Researcher: The target is the putative catalytic core domain-containing MazG NTP pyrophosphohydrolase of Robbsia andropogonis: MDNQKNFLNEDWSHFSKAAIEAAECGNLSNAEPLLRQLHKMALVSSGVGELLAMYQANAVREDAYGERDSGDPMEPPVSRFTMLALMNVAEYACRSMTSDVESLAKWVDRHGVKVQK

The starting antibody Fv, numbered sequentially along each chain, is: VH: DVQLQESGPSLVKPSQTLSLTCSVTGDTSSVFILSWIRKFPGNRLEYMGYVSIFGVTNYNPSLKSRISITRDTSKNQYYLDLNSVTTEDTATYYCANVDLDYWGQGTLVTVSA VL: DIVLTQSPATLSVTPGNSVSLSCRASQSISVYLHWYQQKSHESPRLLIKYVNTLESGIPSRFSGSGSGTDFTLSINSVETEDFGMYFCQQSSYTTLTFGGGTKLEIK

Modelled complex:
Amino acid sequence: MDNQKNFLNEDWSHFSKAAIEAAECGNLSNAEPLLRQLHKMALVSSGVGELLAMYQANAVREDAYGERDSGDPMEPPVSRFTMLALMNVAEYACRSMTSDVESLAKWVDRHGVKVQK
Amino acid sequence: DVQLQESGPSLVKPSQTLSLTCSVTGDTSSVFILSWIRKFPGNRLEYMGYVSIFGVTNYNPSLKSRISITRDTSKNQYYLDLNSVTTEDTATYYCANVDLDYWGQGTLVTVSA
Amino acid sequence: DIVLTQSPATLSVTPGNSVSLSCRASQSISVYLHWYQQKSHESPRLLIKYVNTLESGIPSRFSGSGSGTDFTLSINSVETEDFGMYFCQQSSYTTLTFGGGTKLEIK
């Protein structure tokens, strides 16, 4: 449980100031939905990073594969069609993650913040 | 090992919607993006499009106004709907992974009055 | 669209002889050319991927060569199980396309 506080100490512009302050004081009424979304964000960010690294390396692999002797084994590149398909999935994952963060921020505003006079 | 199997009606009337199911069994995690391909009489093959496990699609432009590819994650099933069919849509329909190295057995669909 | 033109349309061969099948692309597809075999009432079977990488389980009598626009599938010492249709397929662009096929038949 103590390690979960470290996620919430980061400056994150999608959350309202009131929600950030409530999390820092331990006043989030239901932390599990927030932590599940942060975990999903980490997985998506890592996966997209790996796909982008594959994309960047693939042009080099295509050239090397085309230049090799036919008897020399070498891992073929990912096809351009398949790479585009993976990039479409990556784009969707990023858009979905942004939408999820915005929805969660609104939920925190409605359920995690008390107005004080 | 992964197995792909197409199912659906073998006869469809013109102007109706052709609807097929691809069931994925075995190592289902190895199929991230599912494709539909058809083979016409006379041995012409046509790539129709794909859907990913997240519902992201891409369609052959020649079909884009008539085609829909969807999925049900809980059943490991993928669906092809082709609207407003004509006799020119008579073909054997296959599902396959995106790299086309795993194919279903195919199902013949005849469009006829 | 990338058009793949296969020739000949039909190739008759006596088992034991060697053959070559041609696939020509209307524009460069780099190394993104694949070969499939399809026998009657069966699904297409991937033989060779990326011009010349043999798929697992495919006999070594099959080989591929070429680049860019001109590609060849070679079968050394054809066996009776090799008769059927052969298709090339490209994956270089936003639309996958197939060649029209070459029928390999017994002479």

Modeller: Every structure and binding outcome here is computed, not measured.

Researcher: What does heavy Val98Asp + light Leu96Phe do?

Modeller: That variant is expected to be a much weaker binder than the starting design, which remains our template. Both original CDR3 residues lie against target Phe81. The variant cannot be placed reliably, so its contacts are unknown, but a charge or extra bulk beside that ring may be costly.

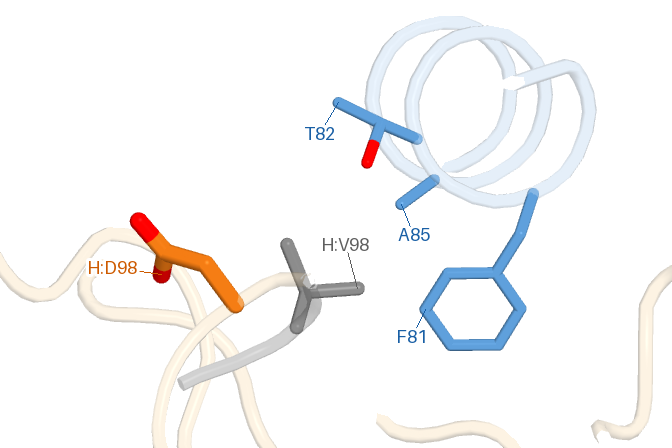
Heavy Val98Asp near target Phe81, Thr82 and Ala85, with the old side chain gray, the new one orange and target residues blue. Only one of the repeated predictions is pictured each time, with dashes for its possible hydrogen bonds; the description keeps to bonds found in a majority of the models.

Researcher: And heavy Phe54Glu + light Thr94Trp?

Modeller: We expect a weaker binder. In heavy CDR2, Phe54 covers target Val89 and Tyr92, whereas glutamate keeps only Tyr92. Light Trp94 meets target Phe81, which threonine only grazed. Putting a charge on a hydrophobic patch plausibly outweighs that gain.

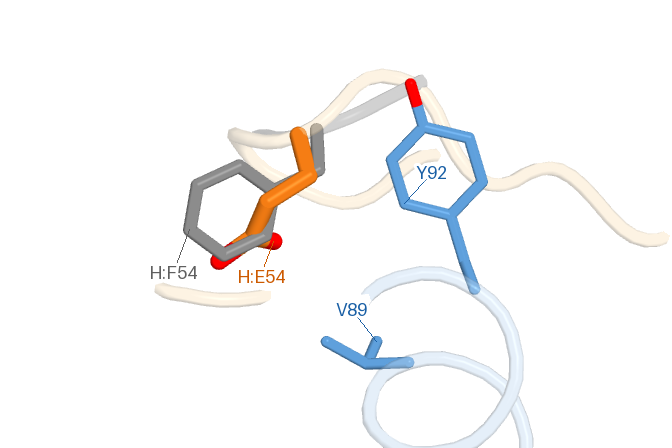
Heavy Phe54Glu beside target Val89 and Tyr92.

Researcher: How about light Val31Ile + Tyr32Ile, in CDR1?

Modeller: This should be a weaker binder. Ile31 adds target Glu62 and Gly66 to its Tyr65 contact, but Ile32 gives up tyrosine's hydrogen bond to Glu62 and its contact with Pro77. Light Tyr50 and Asn52 also lose hydrogen bonds to target Tyr65, suggesting that the neighboring loop fits less well too.

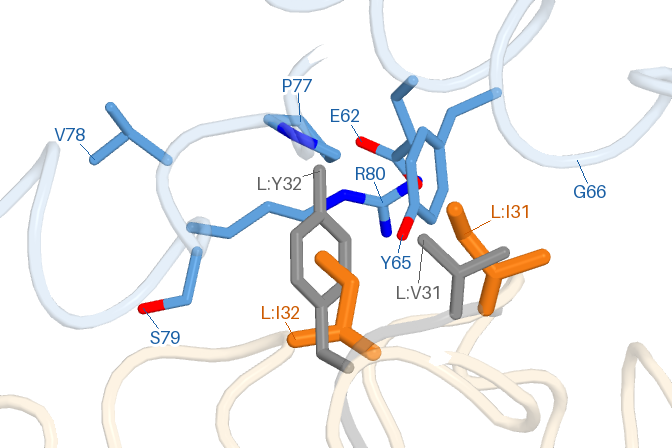
Light Val31Ile + Tyr32Ile with target Glu62, Tyr65, Gly66 and Pro77 through Arg80.

Researcher: What comes of heavy Phe32Val + light Tyr50Ala?

Modeller: It is expected to be a stronger binder, and it becomes the template. Heavy CDR1 loses Phe32's contacts with target Leu86 and Val89. In light CDR2, Ala50 still meets target Tyr65 and Pro76, keeping its backbone bond to Tyr65, but loses tyrosine's hydrogen bonds to the Pro77 and Ser79 backbone. Light Lys49 and Thr53 now reach target Pro76. Removing bulk may let that loop settle closer, though neither mutation can be credited alone.

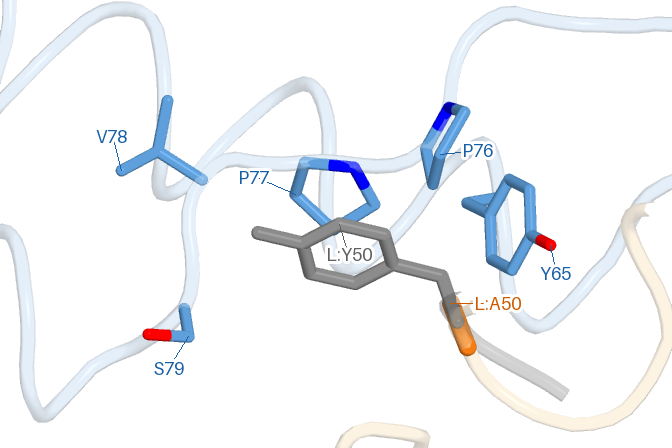
Light Tyr50Ala with target Tyr65 and Pro76 through Ser79.

Researcher: On that template, what about light Tyr32Gln + Ser91Ile?

Modeller: The prediction is a weaker binder. Gln32 hydrogen-bonds to target Glu62 and the Arg80 backbone, but leaves Pro77 and Ser79. In CDR3, Ile91 touches Ser79 and retains serine's backbone bonds to Arg80 and Phe81, while light Ala50 loses target Pro76. Polar bonds apparently do not replace a ring's broad surface.

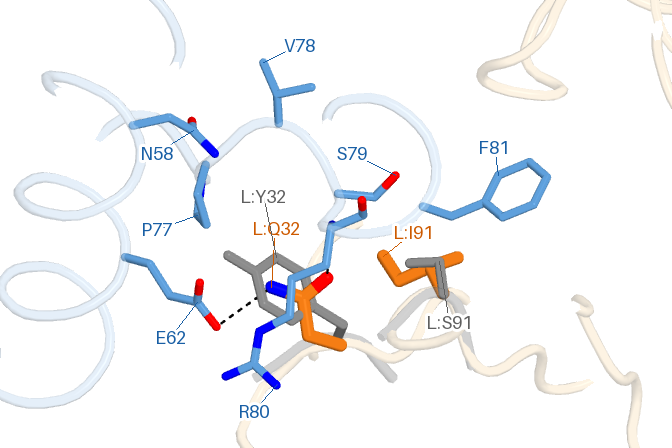
Light Tyr32Gln + Ser91Ile with target Glu62 and Pro77 through Phe81.

Researcher: Suppose we take light Val31Ala + Lys49Arg?

Modeller: Expect a weaker binder. Ala31 still touches target Tyr65, and framework Arg49 still touches Pro76, but light Ser30 loses its hydrogen bond to target Glu62. Valine may help position CDR1, although the contacts explain little here.

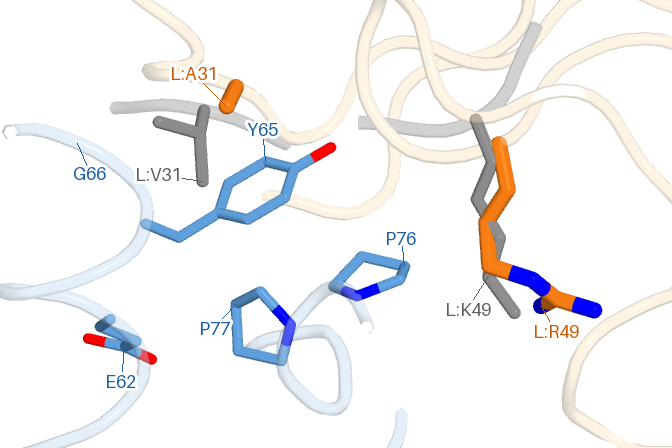
Light Val31Ala + Lys49Arg near target Glu62, Tyr65 and Pro76.

Researcher: What happens with heavy Ile33Trp + light Tyr32Ser?

Modeller: A much weaker binder is predicted. Heavy CDR1 trades Ile33's contact with target Ala85 for tryptophan's with Leu86 and Val89. Light Ser32 only brushes target Glu62 and Arg80, probably leaving a gap where the ring sat. The bulky tryptophan could add to the cost.

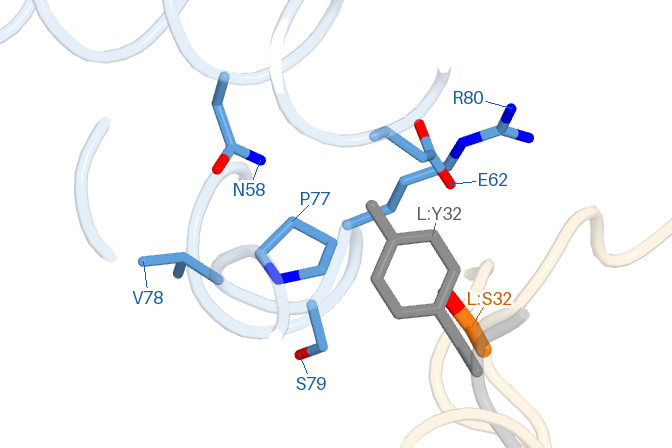
Light Tyr32Ser with target Glu62 and Pro77 through Arg80.

Researcher: And heavy Asp99Thr + light Ser30Asp?

Modeller: That pair is expected to make a weaker binder. Heavy CDR3 loses Asp99's hydrogen bond to target Thr82. Light Asp30 forms a salt bridge with target Arg80, but puts a negative charge beside Glu62, to which serine donated a hydrogen bond. Repulsion may offset the bridge.

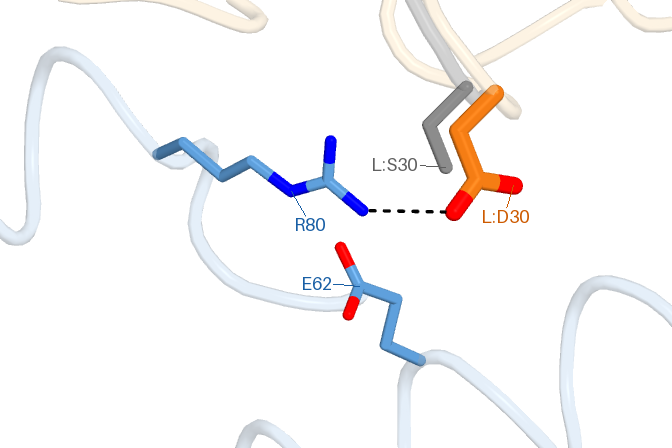
Light Ser30Asp with target Glu62 and Arg80.

Researcher: How does heavy Ile33Leu + light Thr94His fare?

Modeller: Predicted binding is about unchanged, so the template stays. Leucine meets target Ala85 as isoleucine did, and histidine takes over threonine's contact with target Leu84. Both positions seem to tolerate these substitutes.

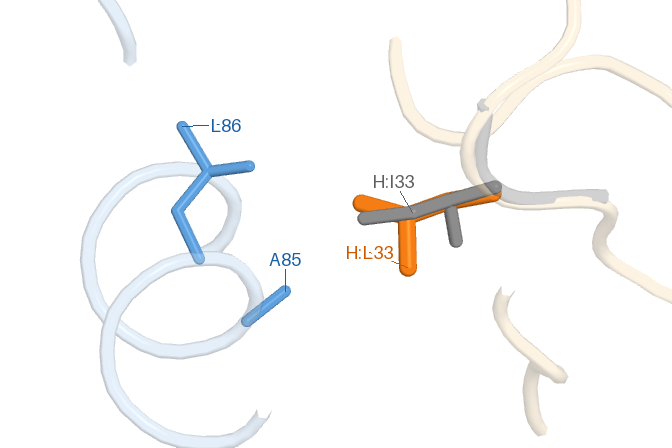
Heavy Ile33Leu near target Ala85 and Leu86.

Researcher: What about light Tyr32Ser + Ser91Gly?

Modeller: We expect a weaker binder. Ser32 again makes only glancing contact, and Gly91 keeps the backbone bond to target Phe81 but not Arg80. Light Ser92 also loses its bond to Arg80, and light Ala50 loses target Pro76. Glycine's flexibility may loosen CDR3 on top of the missing ring.

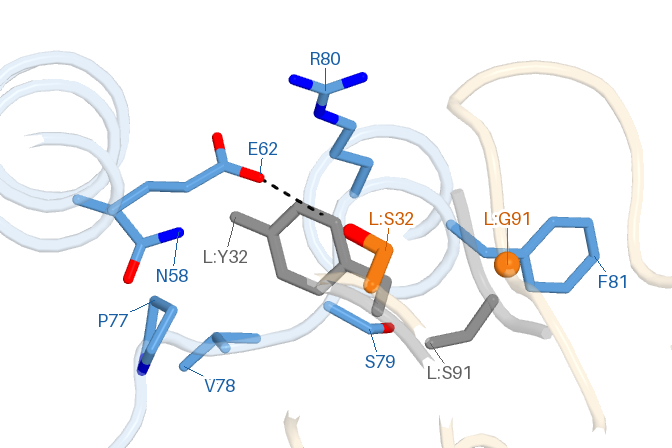
Light Tyr32Ser + Ser91Gly with target Glu62 and Pro77 through Phe81.

Researcher: And light Tyr32Phe + Leu96Thr?

Modeller: It should be a comparable binder, and is not carried forward. Phe32 cannot hydrogen-bond to target Glu62, yet it covers Glu62, Pro77, Ser79 and Arg80 as tyrosine did, and adds Val78. Thr96 still meets target Phe81. This suggests that the ring matters more than its hydroxyl.

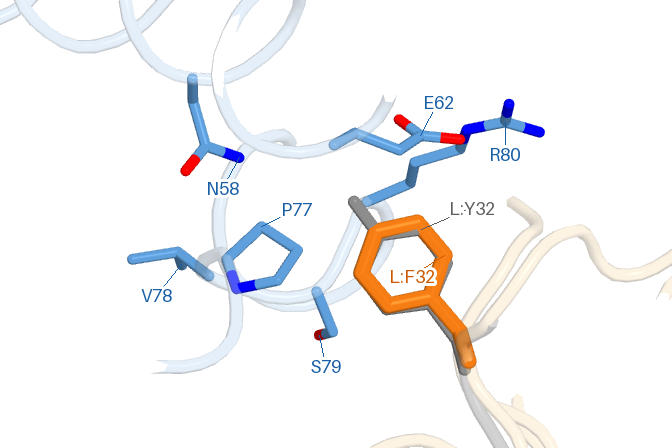
Light Tyr32Phe with target Glu62 and Pro77 through Arg80.

Researcher: What does heavy Ile33Met + light Ser91His give?

Modeller: A weaker binder, by prediction. Met33 extends from target Ala85 to Leu86. His91 hydrogen-bonds to target Ser79 and lies against Phe81, but loses the backbone bond to Arg80, while heavy Tyr50 loses its bond to target Asn88. The larger side chains may shift the whole fit.

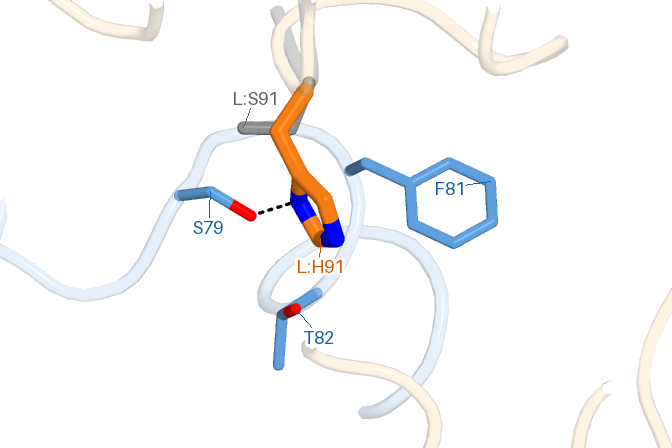
Light Ser91His with target Ser79, Phe81 and Thr82.

Researcher: How about heavy Ser52Ala + Phe54Leu, in CDR2?

Modeller: This variant is expected to be a stronger binder and takes over as the template. Ala52, like serine, only skims target Val89. Where Phe54 rested on Val89 in the previous template, leucine reaches Tyr92 and Ala93. Heavy Ile53 takes up Val89, while heavy Ile33 leaves target Ala85. The loop seems to follow this hydrophobic helix face better, though the mutations' shares are unknown.

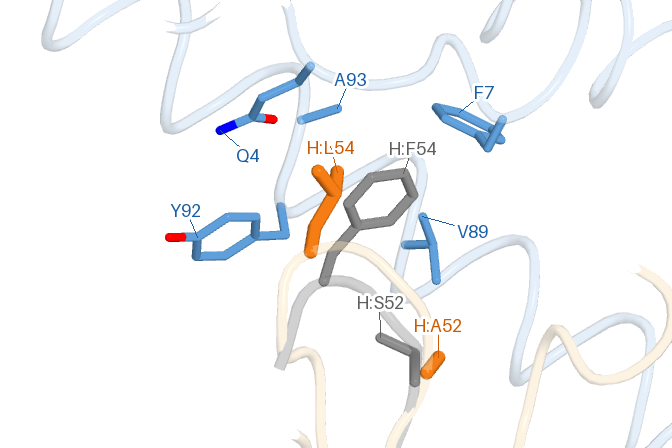
Heavy Ser52Ala + Phe54Leu with target Val89, Tyr92 and Ala93.

Researcher: From there, what about light Ser91Pro + Thr94Ser?

Modeller: The expectation is a weaker binder. Pro91 touches target Ser79 and keeps the backbone bond to Phe81, but the bond to Arg80 goes, as does light Ser92's. Proline lacks an amide hydrogen and constrains the loop, which could explain this. Position 94 stays marginal, near target Phe81.

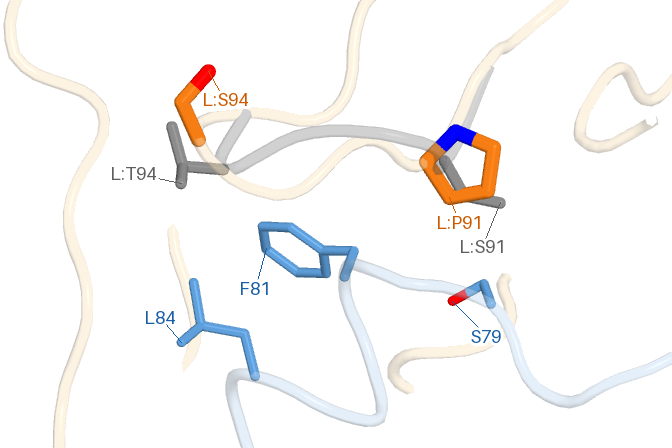
Light Ser91Pro + Thr94Ser with target Ser79, Phe81 and Leu84.

Researcher: And heavy Ile53Val + light Thr95Ile?

Modeller: Little change in binding is predicted, and the template is kept. Val53 preserves the hydrophobic contact with target Val89. Light CDR3 position 95 hardly reaches target Phe81 with either side chain, so it probably contributes little.

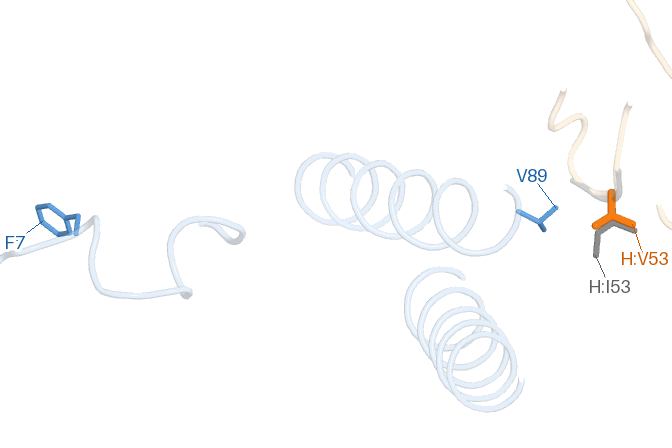
Heavy Ile53Val with target Phe7 and Val89.

Researcher: What happens with heavy Val98Leu + light Ser91Asn?

Modeller: It is expected to be a weaker binder. Leu98 adds target Ala85 to valine's contacts with Phe81 and Thr82. Asn91 bonds to target Ser79 and touches Phe81, but loses the backbone bond to Arg80, and light Tyr32 shifts from Arg80 toward Val78. The added contacts apparently do not repay the loosened hold on Arg80.

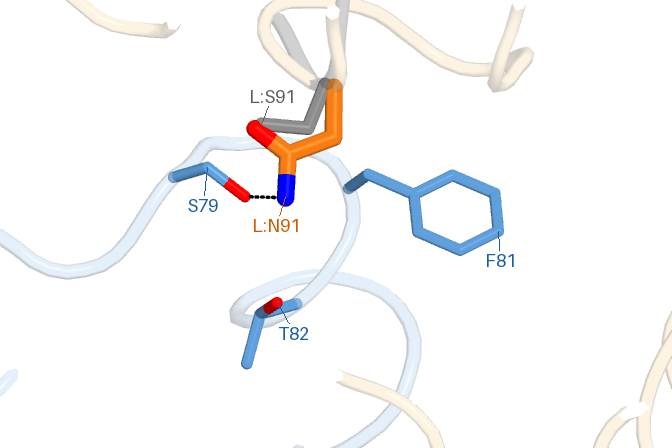
Light Ser91Asn with target Ser79, Phe81 and Thr82.

Researcher: Which design is best overall?

Modeller: The one carrying heavy Phe32Val + Ser52Ala + Phe54Leu and light Tyr50Ala. It is expected to be a stronger binder than the start, with moderate confidence in its modelled interface. Its sequence is: VH: DVQLQESGPSLVKPSQTLSLTCSVTGDTSSVVILSWIRKFPGNRLEYMGYVAILGVTNYNPSLKSRISITRDTSKNQYYLDLNSVTTEDTATYYCANVDLDYWGQGTLVTVSA VL: DIVLTQSPATLSVTPGNSVSLSCRASQSISVYLHWYQQKSHESPRLLIKAVNTLESGIPSRFSGSGSGTDFTLSINSVETEDFGMYFCQQSSYTTLTFGGGTKLEIK

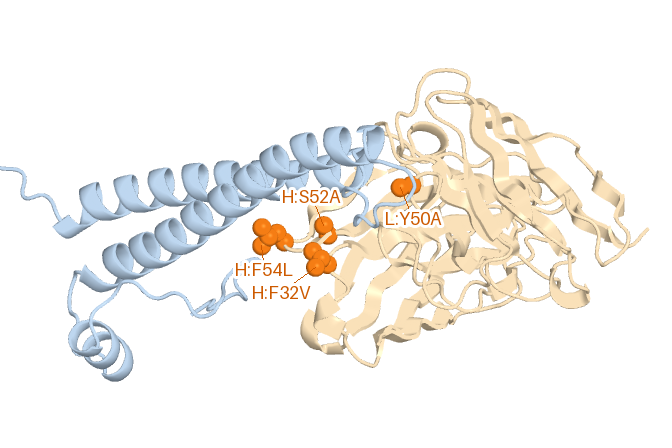
The final complex, with the target pale blue, the binder pale orange and side chains that differ from the start as orange spheres.

Researcher: So what does this target want from a binder?

Modeller: The predictions favor uncharged surroundings for target Phe81, supplied by heavy Tyr47, Tyr50 and Val98 and light Leu96. Along the helix, heavy Asp99 and Tyr50 hydrogen-bond to target Thr82 and Asn88, while aliphatic heavy residues 53, 54 and 56 cover target Val89, Tyr92 and Ala93.

On the light chain, they favor an aromatic ring at 32, between target Glu62 and the Pro77 to Arg80 loop, with Ser30 and Val31 alongside. Serine is favored at 91, where the backbone bonds to target Arg80 and Phe81; every variant replacing it is predicted weaker. A small residue at 50 appears to let Lys49 and Thr53 reach target Pro76, while Asn52 bonds to target Tyr65 and Arg68.

They argue against acidic residues at heavy 54, heavy 98 or light 30, against losing the ring at light 32, and against adding bulk merely to gain contacts. Because the mutations all come in pairs, each single-position preference remains an inference.